Editing a minibinder against a TIGR03943 family protein

The target is a TIGR03943 family protein from Sporomusa malonica.

Target sequence: MTDINFTEVMFEVNSFPNDYVGKEIEITGFVLKDSTMTPTHFALAQYVIVCCSADASPYGLVCKYTTDYPADTWLTIRGTIQLEMQQNKNTTVVNVTTAESVPKPARPYIYPSM

Starting binder: GREIRVIEAKVKYRQSKDGSTRLASVAIEAEDDGEPRYLFFIASVDKNGRATVTEEIKRYRVLAVITVDKNDRARLTVRVFALNN

The two are predicted to dock like this:
């Protein structure tokens, strides 16, 4: 049920953030960064296959934490969902309280249909 | 475009607590000339519980009709077509 749980969580939190503000979440994924992110922010994501295996896309949540992890590190994090004002727009962020490195799963991708 | 076989399609409907956001998520497993294909999209559902959707995802066009009853249960009719270049 992990694939269903991750995809459903991403749908719920990204689509309905106001219903989840203040709620605790635990998610597992890999660290994804781009050049626009500050050192305290990173995305925690998994690849979701769209169409065929060559077209997997990353889906995830932005996390805020004081520890800076290398890109592609697999973590399980626990934190609280909050809105953070950026450029006059609220963005959904997980305010991380704990993070633990975990092994890369044997199947590091998710199919969207269950 | 030619119609491809839909093996399984699932729809889930969700309304925000204040009623301002009504969304359906659709996941499709299809087969294109023996190759499995996985399609996903999110659609806005109007206040009458309907969404009529045309989506182009990679090389495919999806035509979907979503209806949501008074108990927030969603039904889906879907057809998928391979696009020609």
């Amino acid at each position: 049920m992990t694939d269903i749980n991750f995809t459903e969580v991403m749908f719920e939190v990204n689509s309905f953030p106001n219903d989840y503000v203040g709620k605790e979440i635990e998610i597992t994924g890999f660290v994804l960064k781009d050049s626009t992110m500050t050192p305290t922010h990173f995305a925690l994501a998994q690849y979701v296959i769209v169409c065929c295996s060559a077209d997997a896309s990353p889906y995830g949540l932005v996390c805020k934490y004081t520890t800076d992890y290398p890109a592609d590190t697999w973590l399980t994090i626990r934190g609280t969902i909050q809105l953070e004002m950026q450029q006059n727009k609220n963005t959904t962020v997980v305010n991380v309280t704990t993070a633990e490195s975990v092994p890369k799963p044997a199947r590091p991708y998710i199919y969207p249909s269950m | 475009g030619r119609e491809i076989r839909v093996i399984e399609a699932k729809v889930k409907y969700r309304q925000s607590k204040d009623g301002s956001t009504r969304l359906a998520s659709v996941a499709i497993e299809a087969e294109d000339d023996g190759e499995p294909r996985y399609l996903f999209f999110i659609a806005s559902v109007d206040k009458n519980g309907r969404a009529t959707v045309t989506e182009e995802i990679k090389r495919y066009r999806v035509l979907a009709v979503i209806t949501v009853d008074k108990n927030d249960r969603a039904r889906l009719t879907v057809r998928v077509f391979a696009l020609n270049n």

All structures and binding changes here are computer predictions, with nothing measured at the bench.

1. The first candidate makes the binder edits R14Y, in strand 1, and K17R, in the following loop, and gives a large predicted loss. R14 starts out lying against target F16 and forming salt bridges with target E12 and D19, while K17 hydrogen-bonds to D19 through the backbone. Tyrosine cannot form those bridges, a plausible cause, but the candidate has no reliable placement in which to check. The starting design remains the running best.

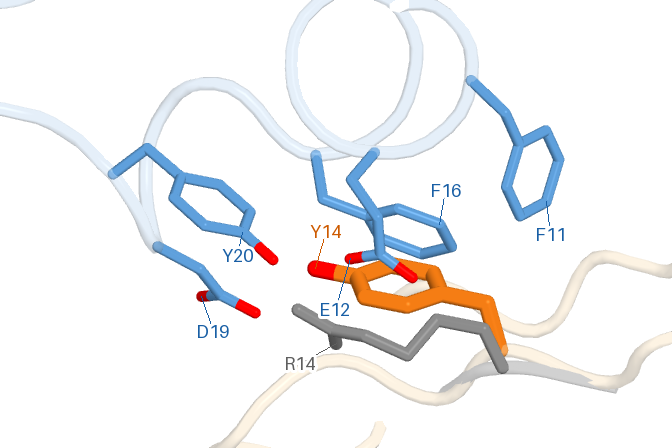
R14Y overlaid on the earlier pose near target E12, F16 and D19, with the old side chain gray, the new one orange and target residues blue. In every panel, a dashed line is a polar contact in that particular model; only those that persist from model to model count as bonds in the text.

2. Pairing R14W with I42L in strand 3 scores far below the running best. Tryptophan removes the charge facing target E12 and D19, and leucine reshapes the side chain resting on target F11. No clear binding mode emerges, and either edit could contribute.

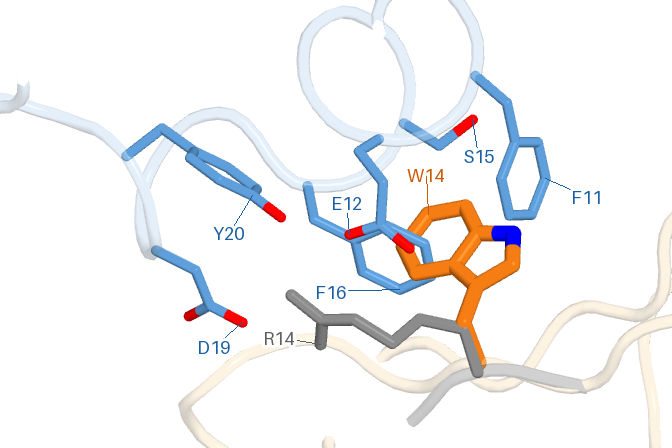
R14W overlaid on the earlier pose, with target F11, E12, F16 and D19.

3. With K10R in strand 1 and Y60M in strand 5, the binder is predicted to bind more weakly. Beforehand, K10 meets target M114 and Y60 covers target C51. Losing the ring over that cysteine may matter, though the new contacts are uncertain.

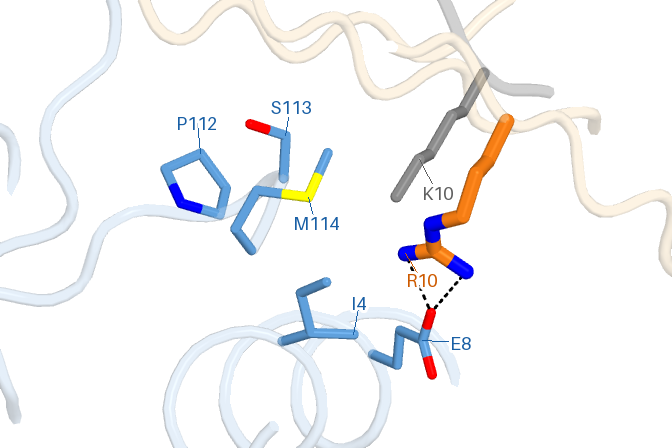
K10R beside target P112, S113 and M114.

4. P36V and R37F, neighbors in strand 3, are expected to reduce affinity. Both original residues only graze target C51, and R37 also brushes target C52. Such light contacts do not explain the loss, and the candidate cannot be placed with confidence.

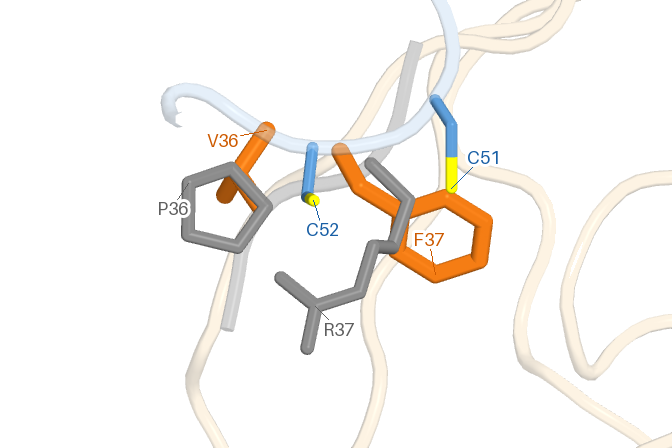
P36V and R37F near target C51 and C52.

5. The loop edit R59A scores about level with the running best and is not kept. Alanine gives up a faint contact with target C51 and C52, while binder R37 settles against C52. The R59 side chain appears dispensable.

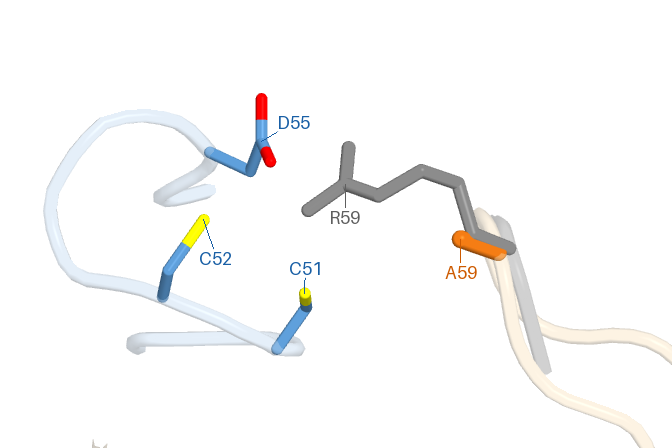
R59A with target C51, C52 and D55.

6. S25L in strand 2 and F40P in strand 3 bring a large predicted gain, and both enter the running best. Serine meets only target F11, whereas leucine also reaches target E8. Proline keeps the phenylalanine's contact with target P112 and adds target V50. Elsewhere, binder K12 gains a salt bridge to target E12, and binder R37 and Y38 pick up target C52 and I49, respectively. A closer nonpolar fit is a reasonable explanation, though neither edit can be credited alone.

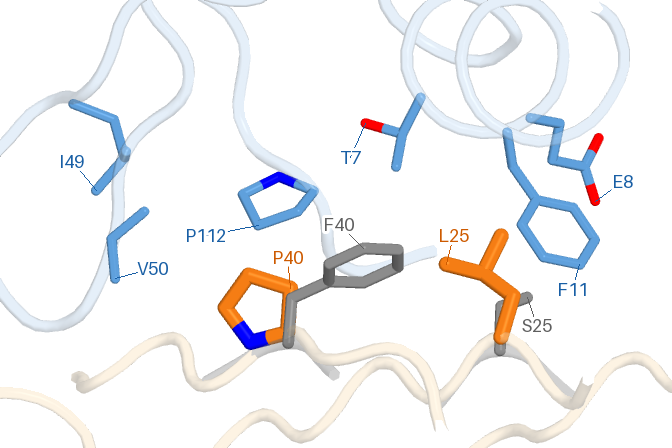
S25L and F40P among target E8, F11, V50 and P112.

7. Making E8R and K10R in the binder's first strand leaves predicted binding essentially unchanged, so neither is carried forward. Binder position 8 has no lasting target contact either way. At position 10, lysine skims target M114 and arginine skims target S113 and M114, a small difference that preserves the charge.

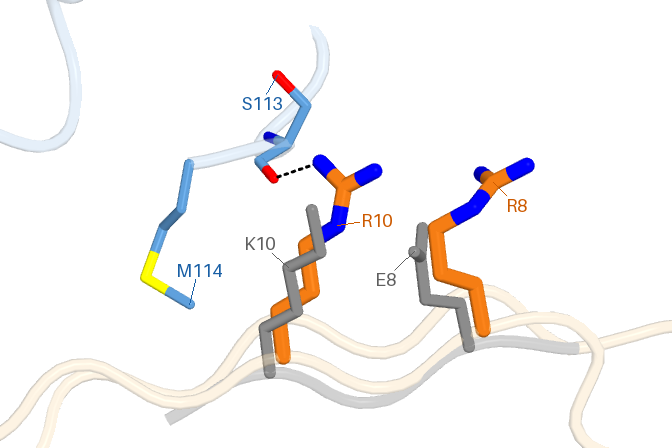
Binder edits E8R and K10R, with target S113 and M114.

8. On making L23F in strand 2, the modelled interface deteriorates sharply. Leucine sits against target F11 and F16. A rigid, bulky ring may not fit beside those two aromatics, although there is no dependable pose to show a clash.

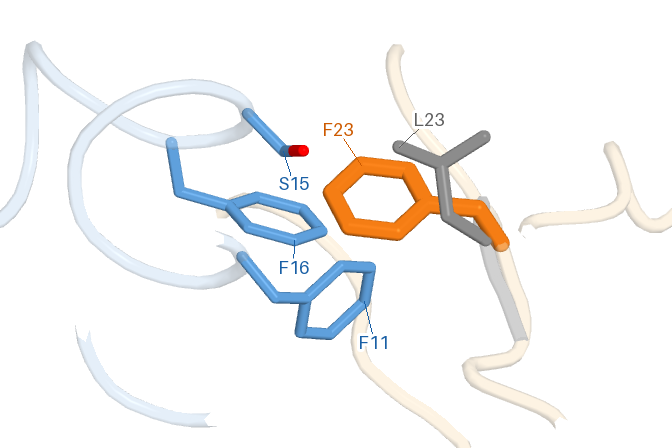
L23F overlaid on the earlier pose by target F11, S15 and F16.

9. The candidate with K17H and L25T is predicted to bind much more weakly. In the running best, K17 leans on target D19 and L25 on target E8 and F11. Short, polar threonine probably covers F11 less well, but the new arrangement is unresolved and histidine may share the blame.

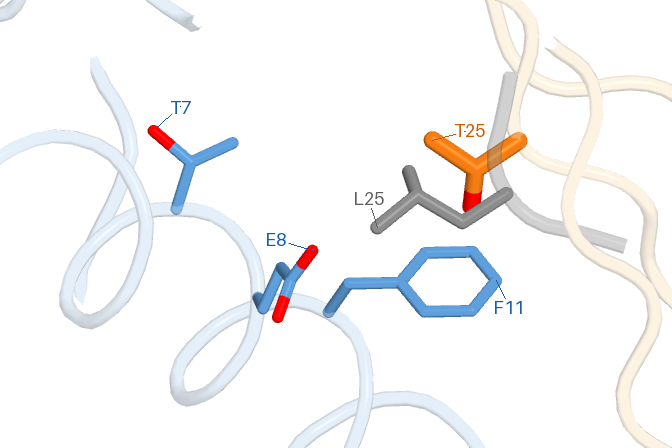
L25T near target T7, E8 and F11.

10. Two edits in one loop, K17W and T21I, produce a large predicted loss. The original residues touch target D19 and F16, respectively. Both replacements are bulkier and more hydrophobic, which may suit this partly polar patch poorly, though their contacts cannot be established.

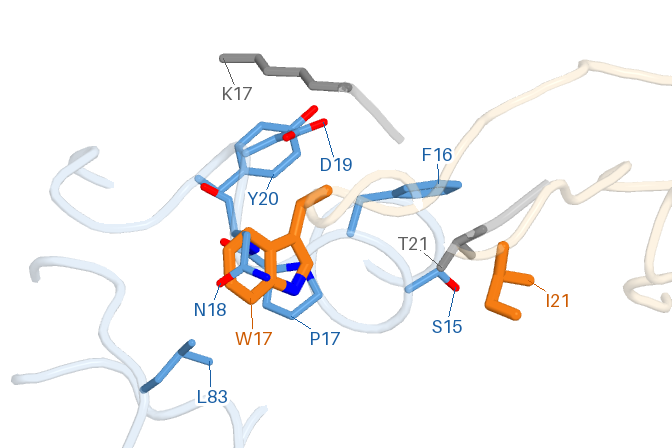
K17W and T21I overlaid on the earlier pose near target F16 and D19.

11. I42L alone scores below the running best. Both side chains rest on target F11, so no lost partner explains the result. Isoleucine branches nearer the backbone, which may better suit the strand or the fit against the ring.

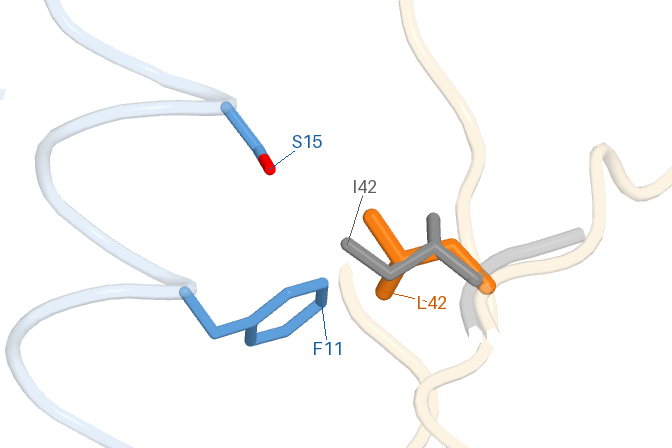
I42L beside target F11 and S15.

12. K10L is expected to reduce affinity greatly. Lysine's glancing contact with target M114 hardly accounts for that, and the candidate finds no convincing pose. Since arginine is tolerated in candidate 7, this position may need a long, positively charged side chain.

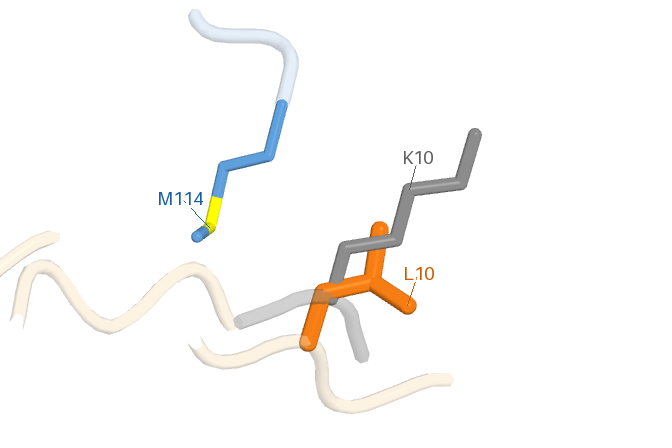
K10L with target M114.

13. R14K scores far below the running best. Arginine lies against target F11, E12 and F16 while bridging to target E12 and D19. Lysine keeps the charge, yet its placement is uncertain. Together with the aromatic replacements, this suggests a need for arginine's broad guanidinium group, which can engage two carboxylates at once.

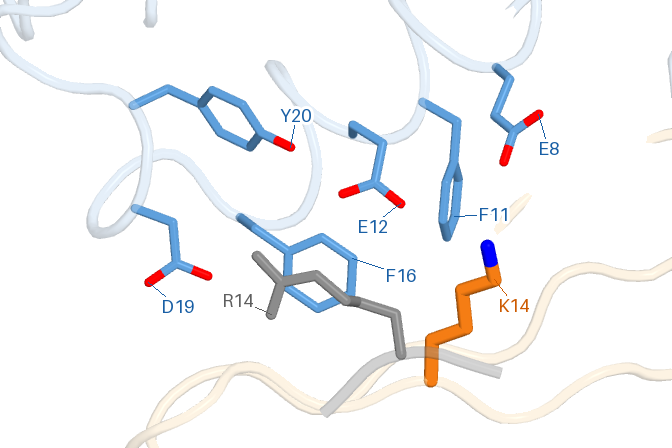
R14K among target F11, E12, F16 and D19.

14. With Y38I in strand 3, the modelled interface deteriorates markedly. The backbone-to-backbone hydrogen bond with target C51 survives, as does contact with target P112. However, isoleucine no longer reaches target I49 or Y111, and binder P40 loses its hold on P112. The tyrosine ring appears to span a surface that the smaller side chain cannot.

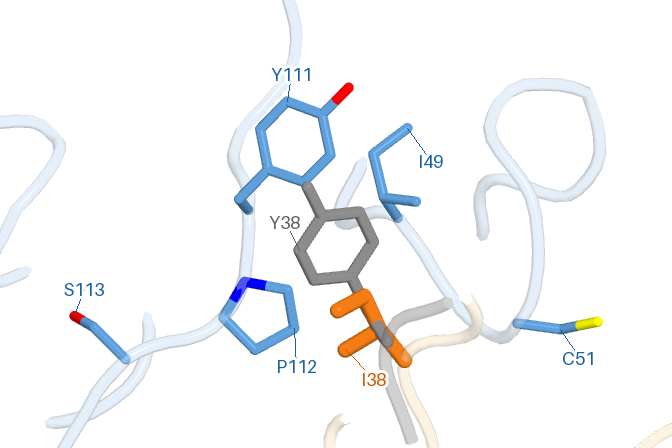
Y38I with target I49, C51, Y111 and P112.

15. Combining R14T and L23G gives a large predicted loss. Threonine cannot reproduce the salt bridges to target E12 and D19, and glycine has no side chain to cover target F11 and F16. Either could be costly, and no trustworthy pose separates them.

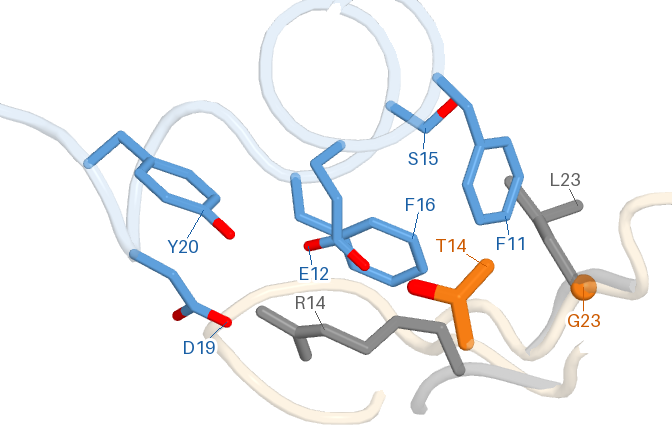
R14T and L23G overlaid on the earlier pose near target F11, E12, F16 and D19.

16. A candidate carrying K12R in strand 1 and L25H is predicted to bind far more weakly. Arginine forms salt bridges with target E8 and E12, where lysine bridges only to E12, and binder Y38 gains target M114. Histidine keeps target F11 but loses E8, while binder R14 and L23 come off F11 and binder R37 leaves target C51. Poorer packing around F11 seems to outweigh the added charge pairing.

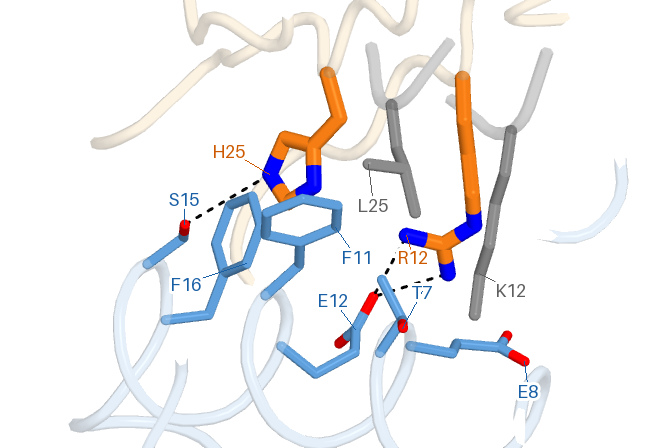
K12R and L25H beside target E8, F11 and E12.

17. K17N with L23K is expected to enhance affinity, and this candidate becomes the running best. Where K17 simply leans on target D19, asparagine adds hydrogen bonds to it, including one through the backbone. Binder K23 keeps leucine's contacts with target F11 and F16 and adds target S15. Its flexible hydrocarbon stem may cover the rings while leaving the charged tip exposed, but the gain belongs to the pair of edits.

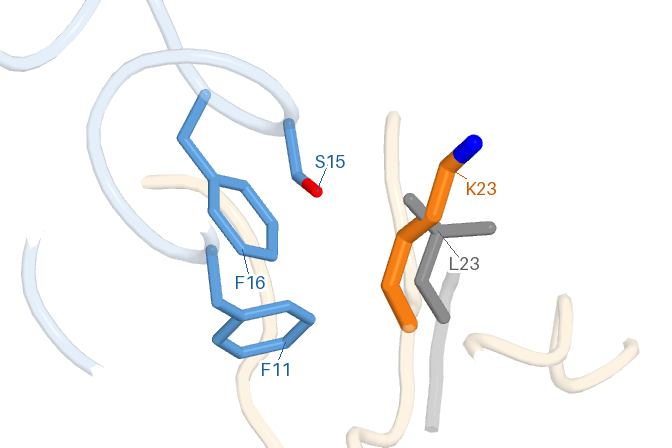
Binder edit L23K with target F11, S15 and F16.

18. With A27I in strand 2, the modelled interface improves, and the edit is kept. Alanine scarcely reaches target P112, S113 and M114, whereas isoleucine sits firmly against them, presumably filling spare room. Binder K12 also gains a salt bridge to target E8 and contact with M114, although binder R14 loses target F11.

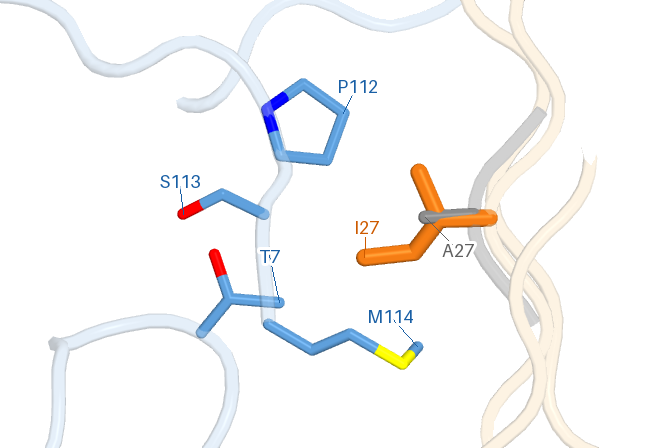
A27I next to target P112, S113 and M114.

The best design overall is candidate 18, which carries K17N, L23K, S25L, A27I and F40P. It scores far above the starting binder, and its interface is predicted with confidence.

Final binder: GREIRVIEAKVKYRQSNDGSTRKALVIIEAEDDGEPRYLPFIASVDKNGRATVTEEIKRYRVLAVITVDKNDRARLTVRVFALNN

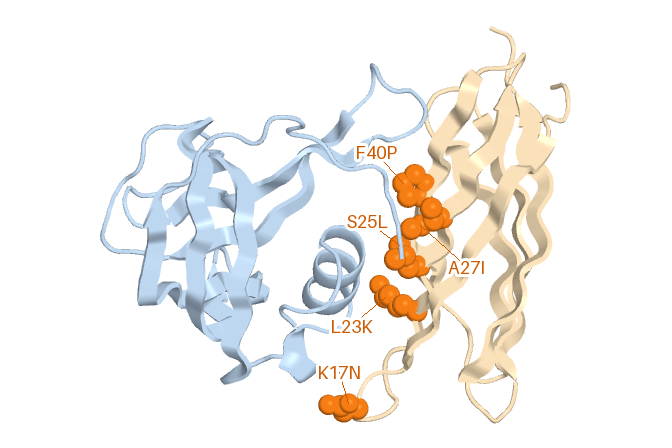
The whole final complex, with the target pale blue, the binder pale orange and side chains that differ from the start as orange spheres.

The predictions favor a binder that covers two patches on this target. At the first, target F11 and F16 lie among the acidic E8, E12 and D19. Binder K12 and R14 pair with those acids, and position 14 favors arginine over even lysine. Binder N17 makes a backbone hydrogen bond to target D19, while the small S16 and T21 sit against target F16. Target F11 is best covered by nonaromatic binder side chains: flexible lysine at 23, leucine at 25 and isoleucine at 42.

The second patch comprises target V50 to C52 and Y111 to M114. Here the predictions favor binder isoleucine over alanine at 27, a tyrosine ring at 38 with its backbone bonded to target C51, and proline at 40, tested only alongside S25L. Binder R37, K58 and Y60 surround C51, and a positive residue seems preferred at binder position 10, beside target M114.

The clearest things to avoid, each a predicted loss on its own, are leucine at binder position 10 or 42, lysine at 14, phenylalanine at 23 and isoleucine at 38. Polar residues at 25 and bulky hydrophobic ones at 17 and 21 also look unfavorable, though that evidence comes from paired edits.